Target, a DUF465 domain-containing protein from Rickettsiales (possibly one domain of it): MSMSYIPPKDMHLDELKQEHSDLNELIDDSEKNKNLSEFTIQKLKKRKLFLKDKISNLSTKLYPDIIA

Starting binder, a 120-residue nanobody: QVQLQESGGGLVQAGGSLRLSCAASGSISSFNYMDWDRQAPGKQRELVATINSYGSTSYADSVKGRFTISRDNAKNTVYLQMNSLKPEDTAVYYCNALERRSKYDNIDYWGQGTQVTVSS

Here is the predicted structure of the unmutated complex.
């Protein structure tokens, strides 16, 4: 079985968290100012959910039985 | 204002390949997301592939393993390599980009689309 080794959390997990944070601000600003199309906003919201799930799954893989 | 222009569409036999290009009139290095969307007749537009500013990609389940999105910042161009094409891939393909110029200045850019027709 070929296993995809994920580096320690700081290299990849921090990037995902940063993207999620930036995306949350972008969505909020865009809804308030109505400066993006509805289709674009829908895509961003789907991306936000994808990132949330990916962050959660990656955190579980890095710290499977430990709660920080 | 950045303009996006798609090219590379056309008629291709099932099982064939096409590479779509999306040329930008300005730098793409600042774009937070660049996407390929598609719309088939009588269907809603759907996201096909996305690439973010970190180079991370994602794909619709229907195209995973067959399509690859990539970008070339030096040429200000985003590509969609489409392999193992199926008739259900027939659609107009649109390039879309999202730029956050500042906290309150977000801009989405749209191309006019390129037709892809996959025949048996």
């Amino acid at each position: 079985m070929s296993m995809s080794y994920i580096p320690p959390k700081d290299m990849h997990l921090d990037e995902l968290k940063q993207e999620h944070s930036d995306l949350n601000e972008l969505i909020d600003d865009s809804e308030k100012n109505k400066n993006l199309s509805e289709f674009t906003i829908q895509k961003l919201k789907k991306r936000k959910l994808f990132l949330k799930d990916k962050i959660s799954n990656l955190s579980t893989k890095l710290y499977p039985d430990i709660i920080a | 204002q950045v303009q996006l222009q798609e090219s590379g569409g056309g008629l291709v036999q099932a099982g064939g390949s096409l590479r779509l290009s999306c040329a930008a009139s300005g730098s793409i290095s600042s774009f937070n997301y660049m996407d390929w969307d598609r719309q088939a007749p009588g269907k809603q537009r759907e996201l096909v592939a996305t690439i973010n500013s970190y180079g991370s990609t994602s794909y619709a389940d229907s195209v995973k393993g067959r399509f690859t999105i990539s970008r070339d910042n030096a040429k200000n161009t985003v590509y969609l390599q489409m392999n193992s094409l199926k008739p259900e891939d027939t659609a107009v393909y649109y390039c879309n980009a999202l730029e956050r110029r500042s906290k309150y200045d977000n801009i989405d850019y749209w191309g006019q689309g390129t037709q892809v027709t996959v025949s048996s």

The site lay mostly on helices, where hydrophobic target residues (L23, L26, F39, L44, F50) sat among charged ones (E19, E25, D29, K43, R47), and extended onto the target's N35–S37 loop. Initially, the binder's CDR1 and CDR2 faced the E19 and R47 region, its framework covered F39 and K43, and its CDR3 reached L26 and the loop. Numbering is sequential along each chain and follows no antibody scheme.

All structures and changes in binding described here were computed, not measured. Each step mutated the working design, meaning the best one so far, and was compared with it.

## Step 1: Y33D/K103A/N106K

Y33D/K103A/N106K was predicted to bind far more weakly, and no reliable complex could be modelled. In CDR1, Y33 had hydrogen-bonded to target E19 and packed against L23, L44 and R47. In CDR3, K103 had only grazed target D29, while N106 lay against L26 and L36. An aspartate beside E19 was a plausible liability, but the three effects could not be separated. The starting design was kept.

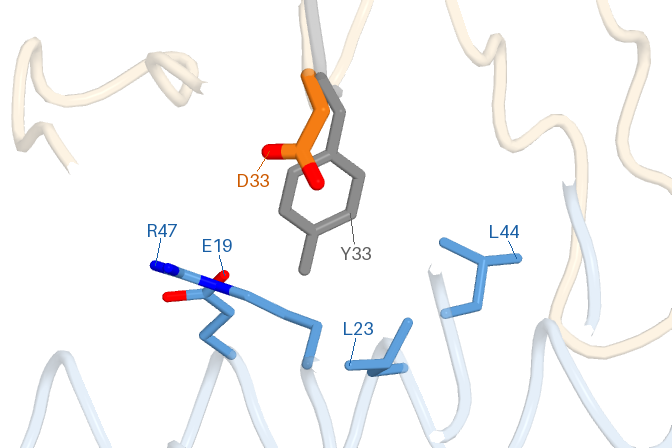
Y33D near target E19, L23, L44 and R47, with the old side chain in gray, the new one in orange and target residues in blue. The close-ups each come from a single predicted structure, whose polar contacts are dashed; some don't hold up in repeat predictions, and the text doesn't count them.

## Step 2: D35E/N96M/L98V

D35E/N96M/L98V ranked far worse and was dropped. Binder D35 in CDR1 and N96 in CDR3 had engaged target K43 through a salt bridge and a hydrogen bond, respectively, and L98 in CDR3 had packed against target L26, L36 and L44. Methionine lacks the amide and valine has less reach than leucine, but without a dependable pose the cause stayed open.

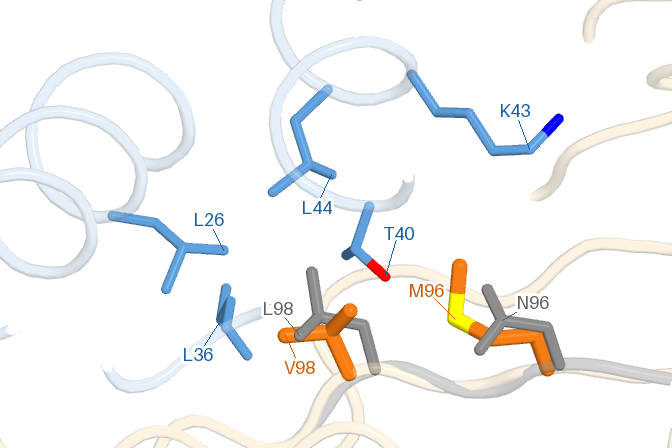
L98V and N96M with target L26, L36, T40, K43 and L44.

## Step 3: D35F/S58L/Y104P

With D35F/S58L/Y104P, predicted affinity rose, and the variant became the working design. F35 replaced the salt bridge with packing against target K43, whose long hydrocarbon stem can accept an aromatic ring. In CDR2, L58 exchanged a hydrogen bond to target R47 for packing on R47 and F50. In CDR3, P104 rested on target N33 instead of D29 and kept the backbone hydrogen bond to target N35. The gain could be credited only to the set.

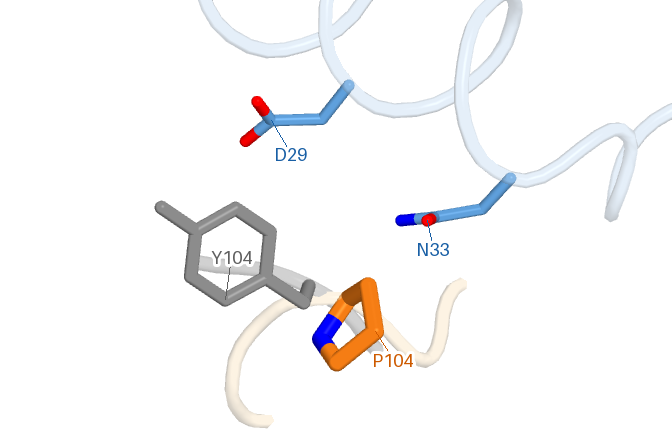
Y104P with target D29 and N33.

## Step 4: F35K/P104G/D108Y

The predicted effect of F35K/P104G/D108Y was strongly negative, and the variant, which had no trustworthy pose, was discarded. It put a positive charge where F35 had met target K43 and made the backbone more flexible at 104. It also replaced D108 in CDR3, which had packed on target L36 and hydrogen-bonded to T40. Any of these could have contributed.

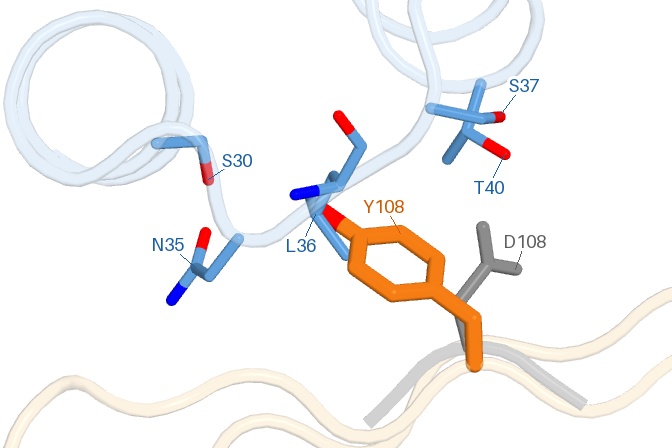
D108Y with target S30, N35, L36, S37 and T40.

## Step 5: S56D

S56D left predicted affinity essentially unchanged and was not adopted. The CDR2 serine had hydrogen-bonded to target R47. Aspartate formed a salt bridge with that arginine but also came close to target E19, so attraction and repulsion may have cancelled.

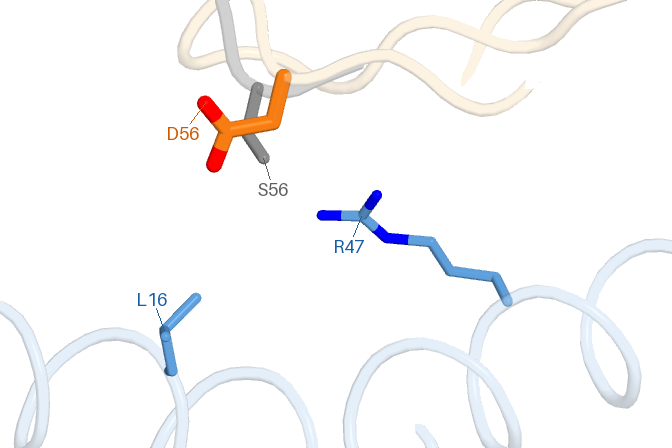
S56D with target L16 and R47.

## Step 6: F35Y

F35Y was expected to reduce affinity, so phenylalanine stayed. Both rings packed against target K43, and the contacts did not explain the difference. The extra hydroxyl may have been awkward to accommodate.

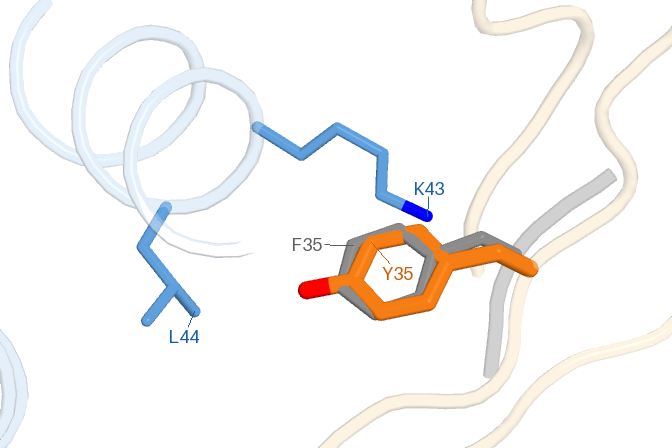
F35Y with target K43 and L44.

## Step 7: L58S

L58S, a return to the original residue, ranked better and was carried forward. Serine recovered the hydrogen bond to target R47 while still touching F50. The backbone hydrogen bond to R47 passed from binder S56 to T57, and framework L47 gained contact with target K46. A small polar group apparently suited this arginine better than leucine did.

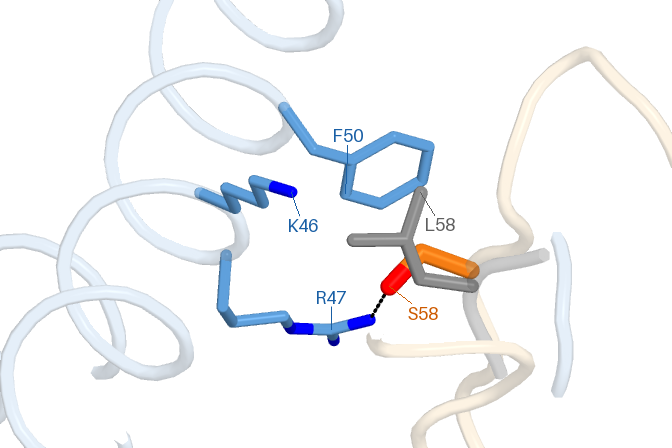
L58S with target K46, R47 and F50.

## Step 8: D108S

D108S was predicted to bind much more weakly, with no convincing complex, and was rejected. Aspartate had lain against target L36 and T40 and hydrogen-bonded to the latter. Serine can also form hydrogen bonds, so the loss suggested that the reach or charge of the carboxylate mattered.

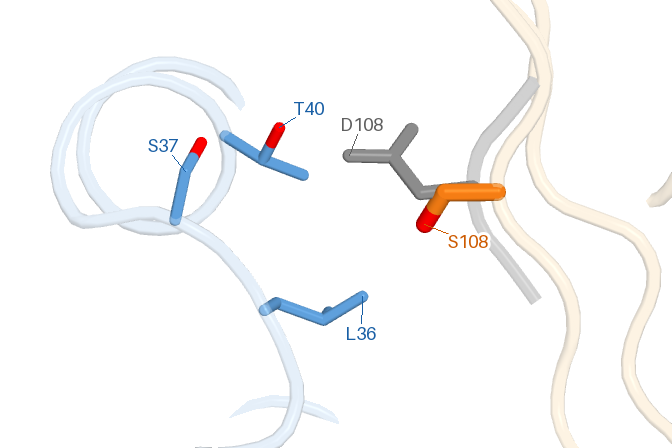
D108S with target L36, S37 and T40.

## Step 9: F35W

Predicted affinity fell sharply with F35W, and the working design stood. No reliable pose showed what had replaced the packing of F35 on target K43. Taken with the tyrosine result, this suggested little room for anything larger than a phenyl ring.

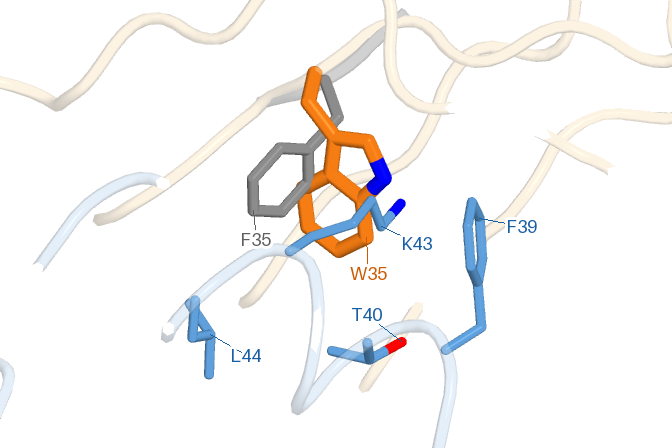
F35W with target F39, T40, K43 and L44.

## Step 10: Y33L/N96D/R100T

Y33L/N96D/R100T ranked worse and was set aside. Leucine barely reached target E19, L23 and L44, losing the tyrosine's packing and hydrogen bond. D96 turned the hydrogen bond with target K43 into a salt bridge, and T100 touched target L26, whereas R100 in CDR3 had no stable contact in the working design. The loss at 33 may have outweighed these additions, although none was tested alone.

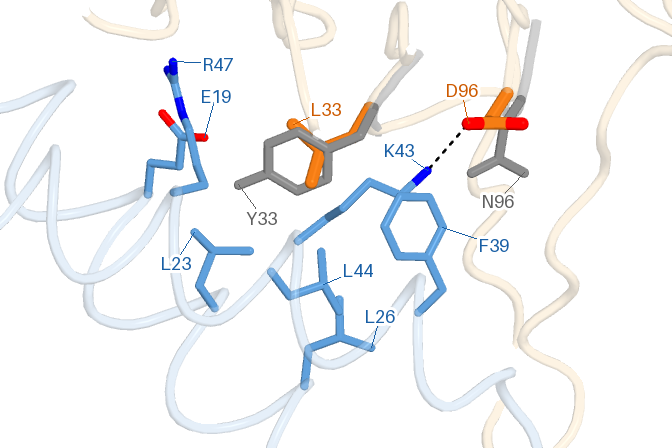
Y33L and N96D with target E19, L23, L26, F39, K43, L44 and R47.

## Step 11: T50I/L98R/D108M

For T50I/L98R/D108M, the predicted effect was large and negative, and no credible pose emerged. T50 in CDR2 had only brushed target R47. The other mutations put a charge where L98 had met three target leucines and removed the carboxylate that bonded to target T40. Both were plausible causes, and none of the three mutations was kept.

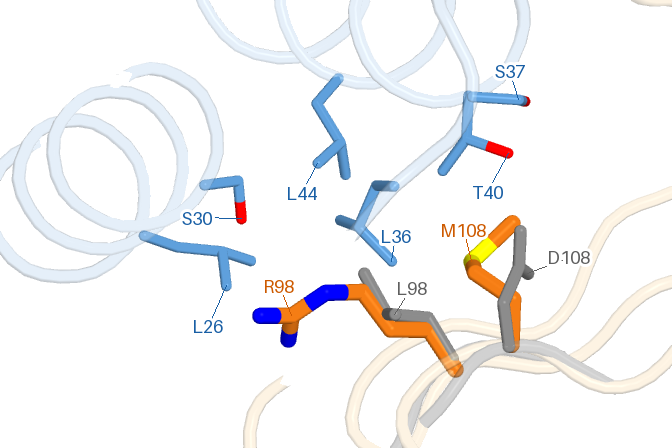
L98R and D108M with target L26, S30, L36, S37, T40 and L44.

## Step 12: N96I

N96I was expected to reduce affinity greatly and was rejected, again without a dependable complex. Isoleucine could not replace the asparagine's hydrogen bond to target K43. The lysine's charged tip probably needed a polar partner here, though the branched side chain may also have fitted poorly.

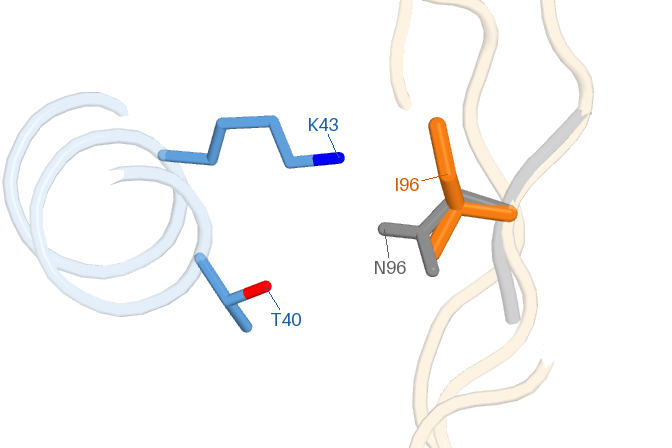
N96I with target T40 and K43.

## Step 13: F35Q/L98W/D108T

F35Q/L98W/D108T ranked far worse and was discarded. The binder shifted on the target. W98 left target L36 and L44 to lie against D22, E25 and L26 and hydrogen-bond to D29, while Q35 and T108 made only marginal contacts. Binder Y33 lost target L44 and R47, and framework D37 lost F39. New contacts elsewhere evidently did not compensate.

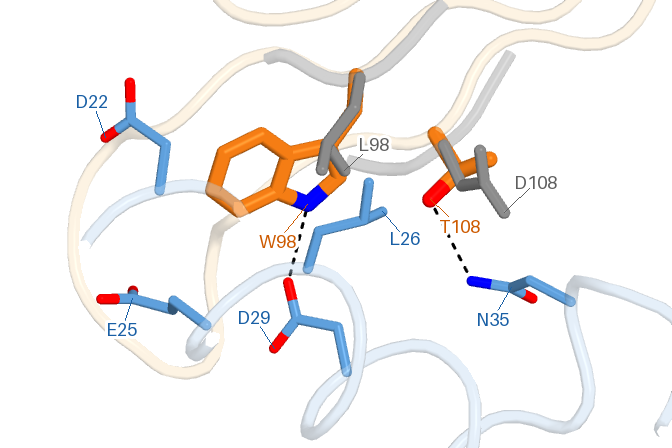
L98W and D108T with target D22, E25, L26, D29 and N35.

## Step 14: F35Q

F35Q alone was predicted to bind far more weakly, gave no reliable pose and was not retained. Glutamine offered target K43 neither the flat face of phenylalanine nor the negative charge of the original aspartate, which may explain the loss. This mutation could have accounted for much of the previous result.

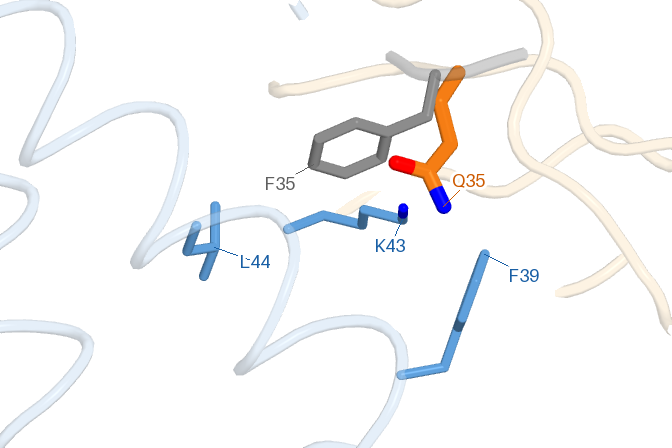
F35Q with target F39, K43 and L44.

## Step 15: L98S

With L98S, predicted affinity fell, so leucine remained. Packing against target L26, L36 and L44 gave way to faint contact with T40 and L44. Binder D108 gained a hydrogen bond to the backbone of target S37, but this apparently could not offset leaving the hydrophobic patch uncovered.

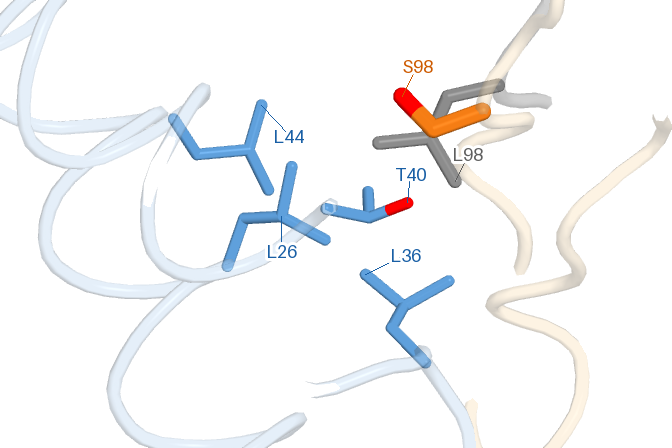
L98S with target L26, L36, T40 and L44.

## Step 16: R100L

The predicted effect of R100L was neutral, and arginine was kept. Leucine packed on target L26, where the arginine had lacked a stable contact, and binder K103 gained a salt bridge to target D29. However, binder N106 lost its own contact with L26, so the changes may have balanced.

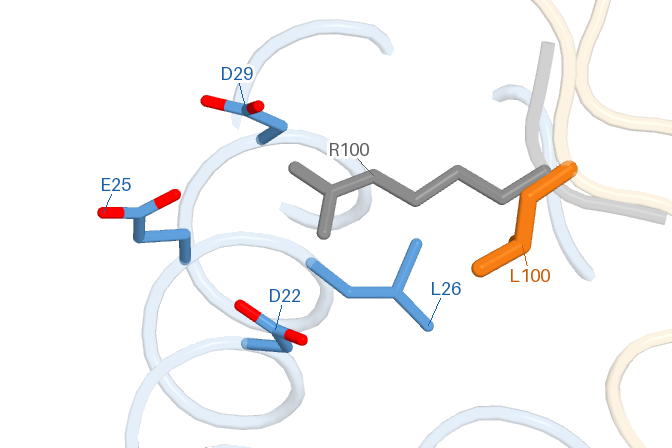
R100L with target D22, E25, L26 and D29.

## Step 17: D108E

D108E was expected to enhance affinity and entered the working design. Glutamate kept the packing on target L36 and the hydrogen bond to T40, and added hydrogen bonds to both the side chain and backbone of S37. The extra methylene seemed to bring the carboxylate within better reach of the loop.

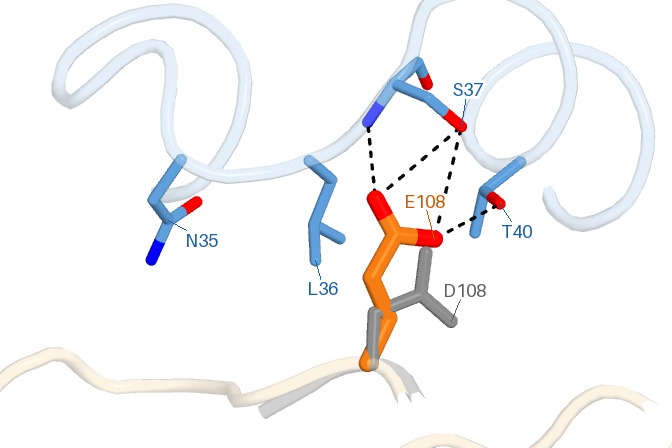
D108E with target N35, L36, S37 and T40.

## Step 18: P104Y

P104Y, which restored the original tyrosine, was predicted to bind more tightly and was adopted. Proline had by then retained only slight contact with target N35. Tyrosine packed on target N33 and made a backbone hydrogen bond to N35. Nearby, binder K103 engaged target D29 and N33, and N106 hydrogen-bonded to S30, suggesting that this stretch of CDR3 sat better without the proline.

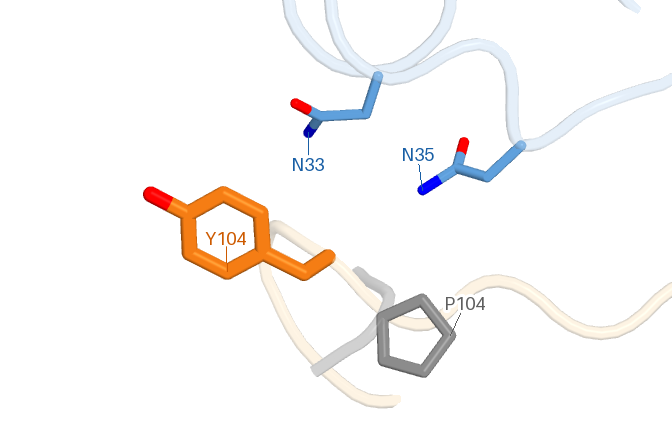
P104Y with target N33 and N35.

## The resulting design

The best design overall was the product of step 18: QVQLQESGGGLVQAGGSLRLSCAASGSISSFNYMFWDRQAPGKQRELVATINSYGSTSYADSVKGRFTISRDNAKNTVYLQMNSLKPEDTAVYYCNALERRSKYDNIEYWGQGTQVTVSS

It ranked far better than the start and had a confidently modelled interface, yet differed only by D35F/D108E. The other two mutations from step 3 were each reversed with a predicted gain. This pointed to D35F as the useful one, although it was never tested alone on the starting design.

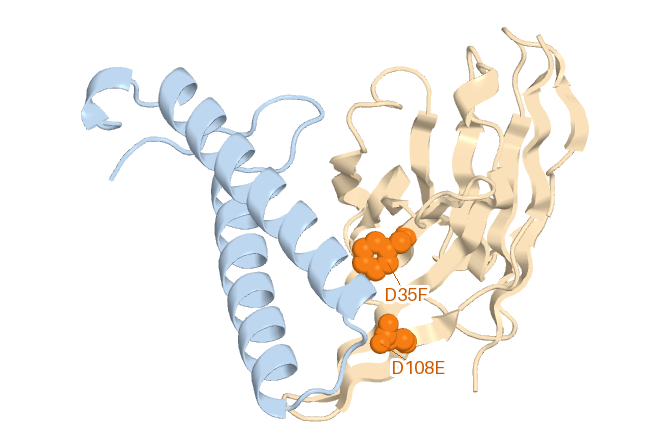
The whole final complex, with the target in pale blue, the binder in pale orange and side chains that differ from the start as orange spheres.

## What the target wants

The predictions favored surrounding target K43 with complementary groups: phenylalanine at binder position 35, a hydrogen-bonding asparagine at 96 and a salt bridge from framework D37. They favored leucine at 98 for the target's L36 and L44 patch, and a carboxylate at 108, preferably glutamate, for S37 and T40. Serine at 58 suited target R47, and tyrosine at 104 suited the N33 to N35 stretch. Binder Y33 bridged target E19 and the neighboring leucines, though its contribution was never isolated.

The predictions argued against tyrosine, tryptophan or glutamine at binder position 35, isoleucine at 96, and serine at 98 or 108. Leucine at 58 and proline at 104 were also disfavored. Positions 56 and 100 tolerated substitution, but neither an added salt bridge nor added packing there raised predicted affinity.